User: Which surface does this minibinder cover on its target, a MarR family winged helix-turn-helix transcriptional regulator from Paraburkholderia?

Target: MHSKDHQSDYCFALRQASRHISKLYERHLSEAGITPTQFSILSTLGHCSSLTMAELAKAMVMDRTTLVRALQPLFRRGFVAVPAAGQNNRRLRVVLTSSGLTKLDEAAAHWAAAQASFERSFGPQQAVHLQSELFRMTNDVSDR

Starting binder: DEELEREIREFRREQRRIKRRNERILRRVAGTPSAREVKRKLDARYEQFAVDKFLPIMLKQPD

Predicted starting complex, target first:
């Protein structure tokens, strides 16, 4: 950190922390050939049977344009799909494919290594507390 | 909206048409040396169709 003018800025601090932790997770997840954002999307879909665009965008805390760009390579690699009509759906949904589930399982070990690495560096109790506070922050913004 | 619902129905109709055609092709090549490459190409075309048609509809769907 070389800029002293931004150390008291909450927004700047979060951006710097985000860049730092993202590099850590990217190094680990690159072993599985996916990005941290791609892992998060696959993981979210793995917990749900299907999601609409609005539901997925909300879960990822992303605007539509960003989410659409992130989904393109996942469709091209066959990790996600638009399910055939078996239910009455007025909106299109996205699901995780079996290939996507396999990739998620492969990536999970690398994700766990990144988790452990962060906990070693930051402190296990401090990392859990930090995550709780970050979720509280994003939940408060979403509720407005 | 009625127009969006029409677009979704058209997407699903084309989706079914492509799947049935691909199944017929895969049955014809089953057990031949080319079967895996044919499947890979058909899957890639189907995935591109989904991207090309799904994304415009996604941008129009209400929040």

Advisor: Its two helices and tail cover the target helix bearing Arg64, Val68 and Phe75, and the adjoining loops containing Val82 and Leu92. The surface mixes hydrophobic side chains with arginines. All structures and effects on binding here are computed predictions, plausible estimates rather than measurements. Each design is compared with the best so far, the parent sequence.

User: What do E47N and L59A do together?

Advisor: This design is far superior by the score and becomes the parent sequence. In the binder's second helix, Glu47 lies against target Gly78, whereas Asn47 meets target Phe75 and Arg76 and hydrogen-bonds to the latter's backbone. Ala59 largely gives up the leucine's contact with target Val68. The new bond may help, but neither mutation is tested alone.

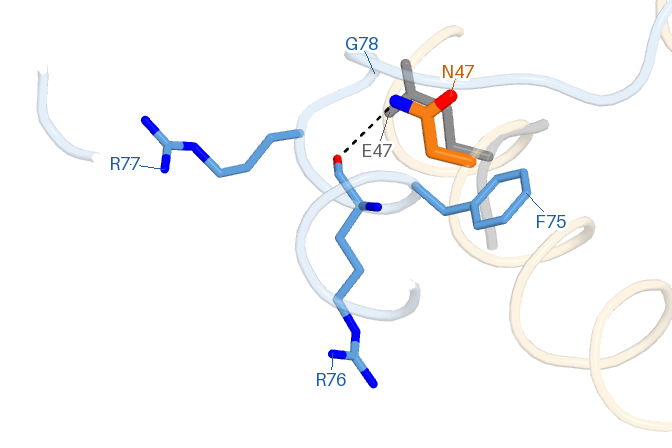
E47N beside target Phe75, Arg76 and Gly78, with the old side chain gray, the new one orange and target residues blue. These views use one predicted model apiece and draw its polar contacts as dashes; the text follows the consensus of the predictions, so the two can differ.

User: How about R12E with M58K?

Advisor: The pair is far inferior by the score, with no reliable predicted placement. In the parent sequence, Arg12 in the first helix bonds to the backbone of target Pro83, while Met58 in the second nestles against target Thr52, Met53 and Val94. Burying a lysine or bringing glutamate near an arginine-bearing loop could each rearrange the interface.

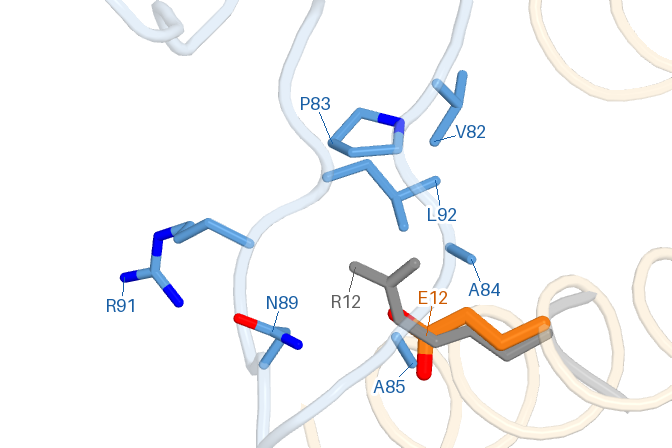
R12E laid onto the parent's pose, near target Pro83, Ala85 and Asn89.

User: And N47D with L55Q?

Advisor: By the score this is far inferior, and its pose is uncertain. The binder's Leu55 normally rests on target Val68, Leu71, Gln72 and Phe75, a mostly greasy patch that probably suits glutamine poorly. Aspartate also lacks the amide that lets Asn47 donate a hydrogen bond, so either mutation could be responsible.

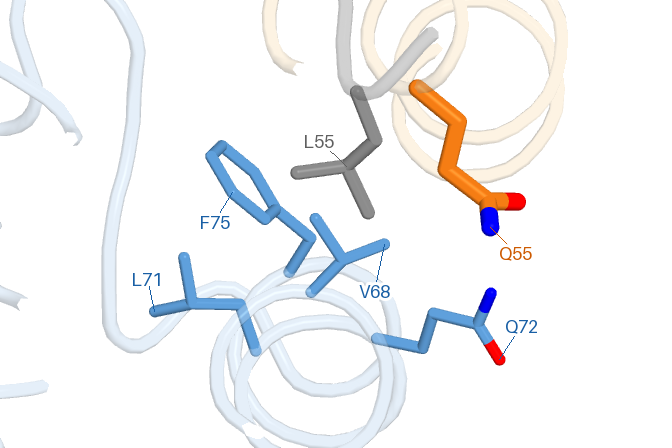
L55Q laid onto the parent's pose, with target Val68, Leu71, Gln72 and Phe75.

User: What happens with Q15L and P62Q?

Advisor: They make a design far inferior by the score. In the first helix, Leu15 touches target Ala84 but cannot reproduce Gln15's bond to the backbone of target Val82. In the tail, Gln62 keeps a backbone bond to target Arg91 but loses proline's packing there. Binder Arg12 also releases target Pro83, so several losses may add up.

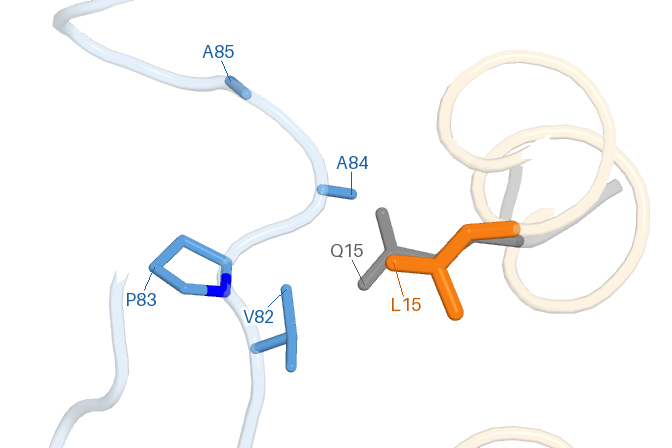
Q15L beside target Val82, Pro83 and Ala84.

User: What about R12P alone?

Advisor: It is inferior by the score. Arginine's bond to target Pro83 and contacts with Ala85 and Asn89 give way to a glancing touch on target Gln87. Proline may also distort the first helix, since it lacks a backbone amide hydrogen.

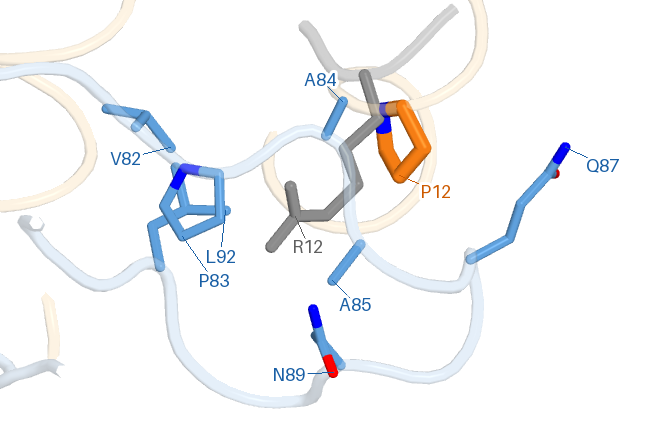
R12P near target Pro83, Ala85, Gln87 and Asn89.

User: How does I8L fare?

Advisor: This design is inferior by the score. Either side chain reaches target Leu92 from the first helix, but binder Glu5 loses its salt bridge to target Arg90, and binder Asn47 and Pro62 lose hydrogen bonds. Different branching may shift how the binder sits.

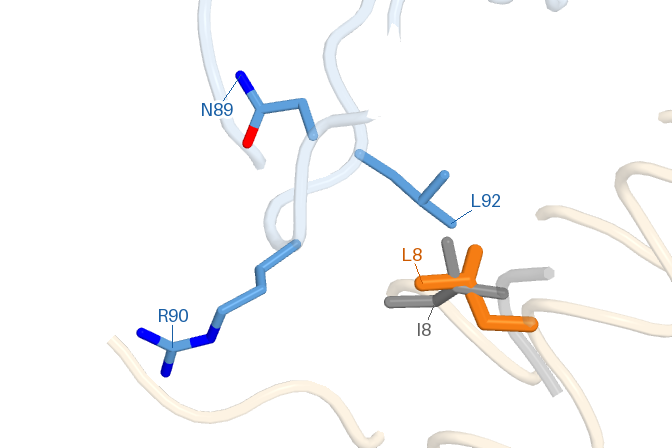
I8L beside target Asn89, Arg90 and Leu92.

User: And L55I?

Advisor: The score is essentially unchanged, so the parent sequence stays. Isoleucine covers the same target residues as leucine, Val68, Leu71, Gln72 and Phe75, suggesting that this patch accepts either hydrophobic shape.

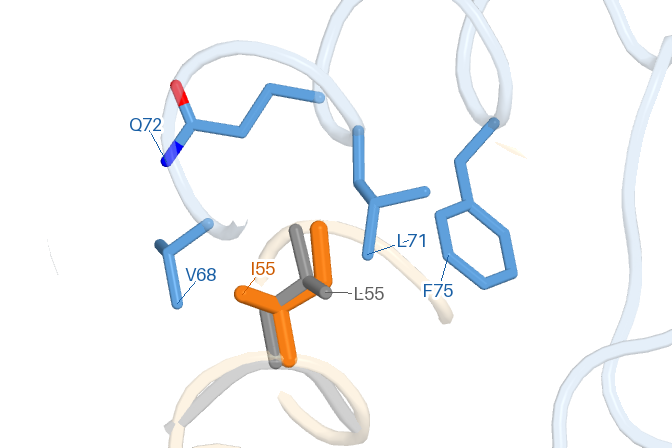
L55I against target Val68, Leu71, Gln72 and Phe75.

User: What does Q61E do in the tail?

Advisor: It comes out about level by the score and is not kept. Glu61 gains a salt bridge to target Arg91 but gives up glutamine's packing and hydrogen bond with target Leu92. The gain and losses may cancel.

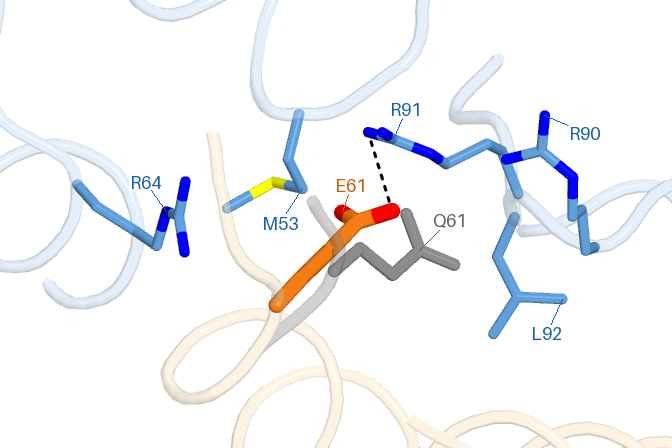
Q61E among target Arg64, Arg91 and Leu92.

User: What about A50L?

Advisor: This one is superior by the score and is carried forward. From the second helix, alanine reaches only target Phe75, while leucine also reaches Ala81. The wider hydrophobic coverage plausibly outweighs losses elsewhere, including binder Gln15's bond to target Val82.

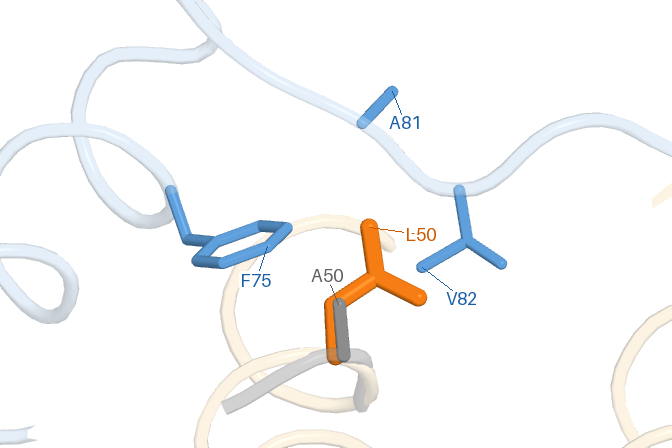
A50L beside target Phe75, Ala81 and Val82.

User: And N47F with L50M?

Advisor: Together they are far inferior by the score. Phe47 touches target Phe75 and Gly78 but forfeits the bond to target Arg76. Met50 stays on target Phe75 and trades Ala81 for Val82. The missing bond is a plausible cause, though the more flexible methionine may contribute.

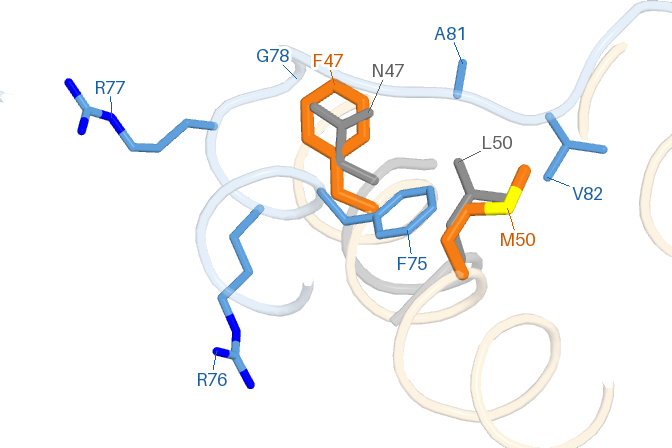
N47F and L50M with target Phe75, Arg76, Gly78, Ala81 and Val82.

User: How does R12Q compare?

Advisor: It roughly ties by the score, and Arg12 stays. Glutamine exchanges the bond to target Pro83 for one to the backbone of target Asn89, and leans on Leu92 nearby. A positive charge therefore seems dispensable here.

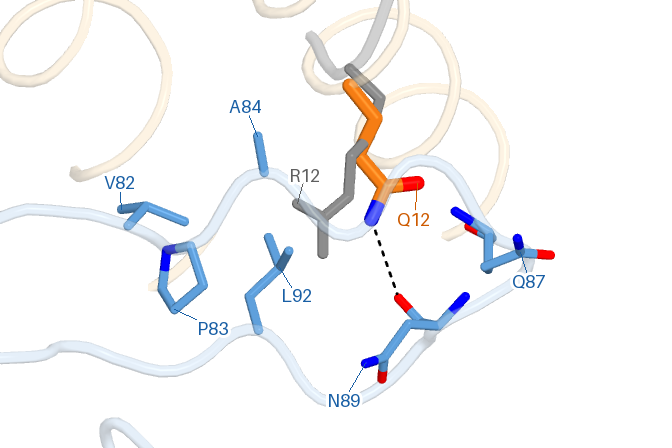
R12Q near target Pro83, Asn89 and Leu92.

User: What about Q15H with Q61E?

Advisor: The score hardly moves, and neither is kept. His15 settles against target Val82, which Gln15 only grazes in this parent sequence. Glu61 bonds to the target backbone at Leu92 instead of Arg90, while binder Arg12 loses its bond to target Pro83. These look like even exchanges.

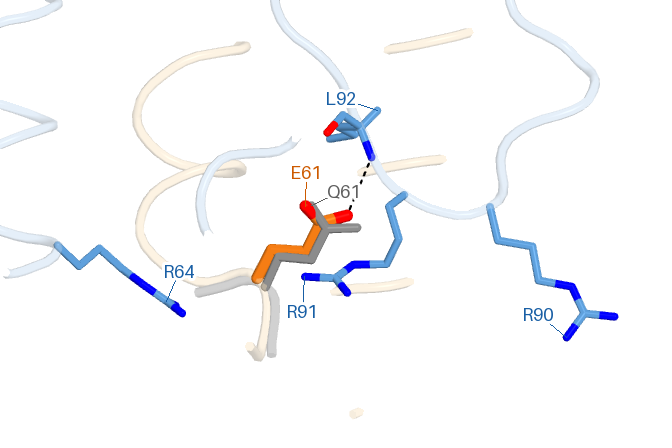
Q61E with target Arg64, Arg90, Arg91 and Leu92.

User: And N47Y?

Advisor: By the score, it is inferior. Tyrosine retains contact with target Phe75 and Arg76 and adds Gly78, but the bond to Arg76's backbone disappears. This single mutation supports the inference that a small hydrogen-bonding amide suits this spot better than a ring.

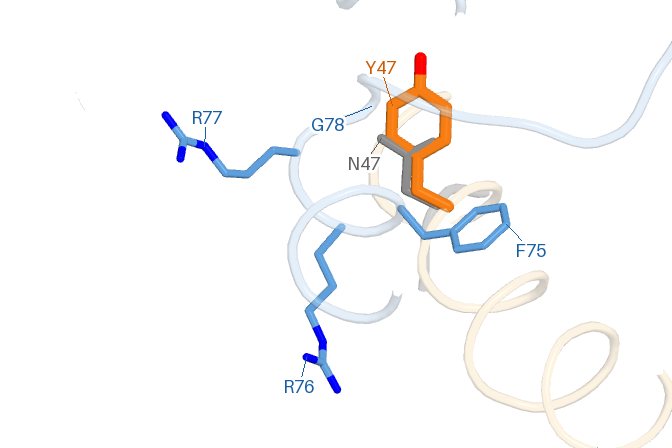
N47Y beside target Phe75, Arg76 and Gly78.

User: What does F54A do?

Advisor: It is superior by the score and joins the parent sequence. Phe54, in the second helix, presses on target Phe75, Val82, Leu92 and Val94, whereas alanine scarcely reaches Val82 and Leu92. That loss alone does not explain the gain. Removing the ring may let neighbours settle, since binder Phe11 and Gln61 regain target Leu92, and binder Gln15 again bonds to target Val82.

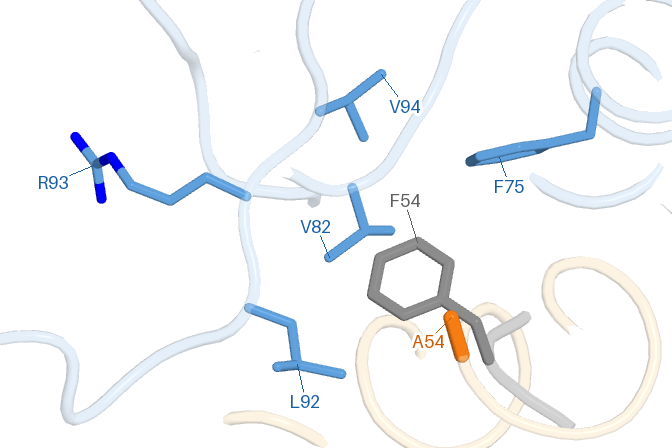
F54A facing target Phe75, Val82, Leu92 and Val94.

User: How about A54K with D63E?

Advisor: The design is far inferior by the score, and no dependable pose emerges. Lysine puts a charge where binder Ala54 faces hydrophobic target Val82 and Leu92. In the tail, Asp63 normally touches the target's own Ala54 and pairs with its Arg64, a geometry that longer glutamate might upset. Their effects cannot be separated.

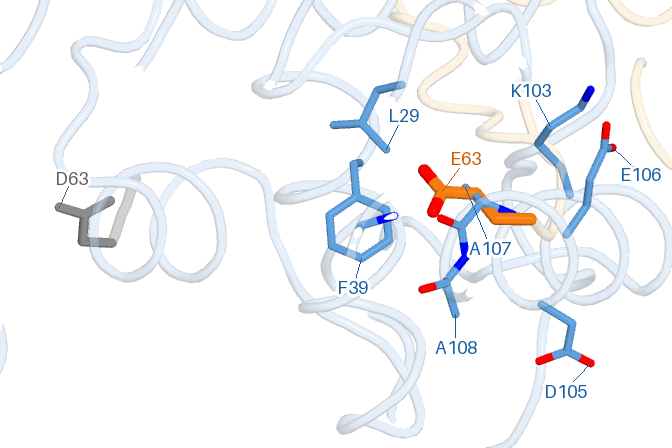
D63E laid onto the parent's pose, with target residues including Leu29, Phe39, Glu106 and Trp111.

User: And Q48V?

Advisor: It is comparable by the score and is not adopted. Gln48, in the second helix, only brushes target Arg76, and valine makes no lasting contact, so this position seems peripheral.

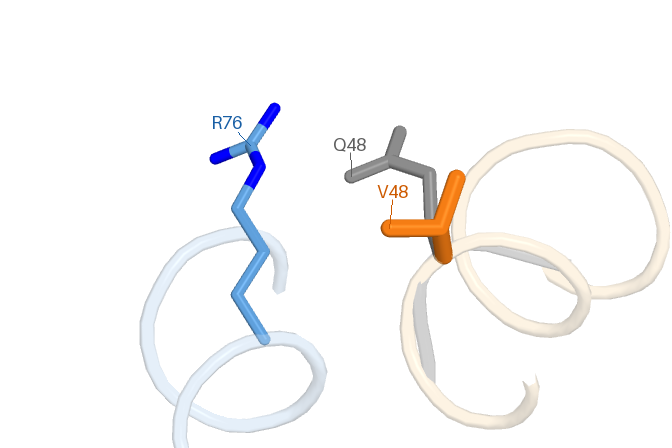
Q48V near target Arg76.

User: Which design is best overall?

Advisor: The one carrying E47N, A50L, F54A and L59A. It is far superior to the start by the score, with a confidently predicted interface.

Its sequence: DEELEREIREFRREQRRIKRRNERILRRVAGTPSAREVKRKLDARYNQFLVDKALPIMAKQPD

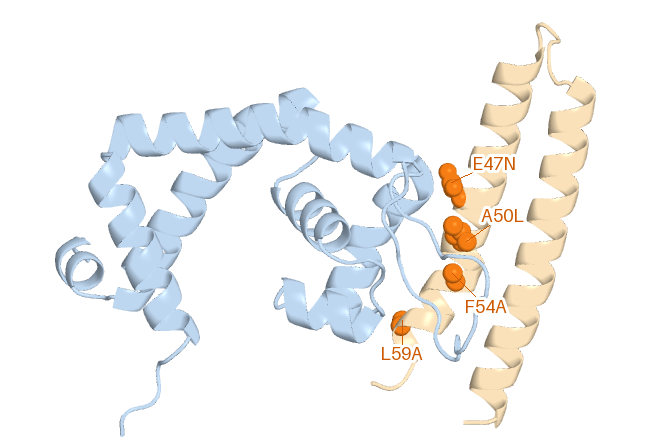
The whole final complex, with the target pale blue, the binder pale orange and side chains that differ from the start as orange spheres.

User: What does this target want from a binder?

Advisor: The predictions favor a hydrophobic centre. Binder Leu50, Val51, Met58 and leucine or isoleucine at 55 surround target Phe75, while binder Ile8, Phe11 and Ile57 cover target Leu92. Size matters locally, with leucine preferred over alanine at 50 but alanine over phenylalanine at 54.

Around that centre, they favor polar side chains that reach the target's backbone, notably binder Asn47, with more latitude at 12, 15 and 61. Binder Glu5 and Asp63 supply acidic partners for target Arg90 and Arg64.

They argue against proline at binder position 12, leucine at 8 and aromatic rings at 47. Lysine at 54 or 58 and glutamine at 55 also look risky, though that evidence comes only from paired mutations.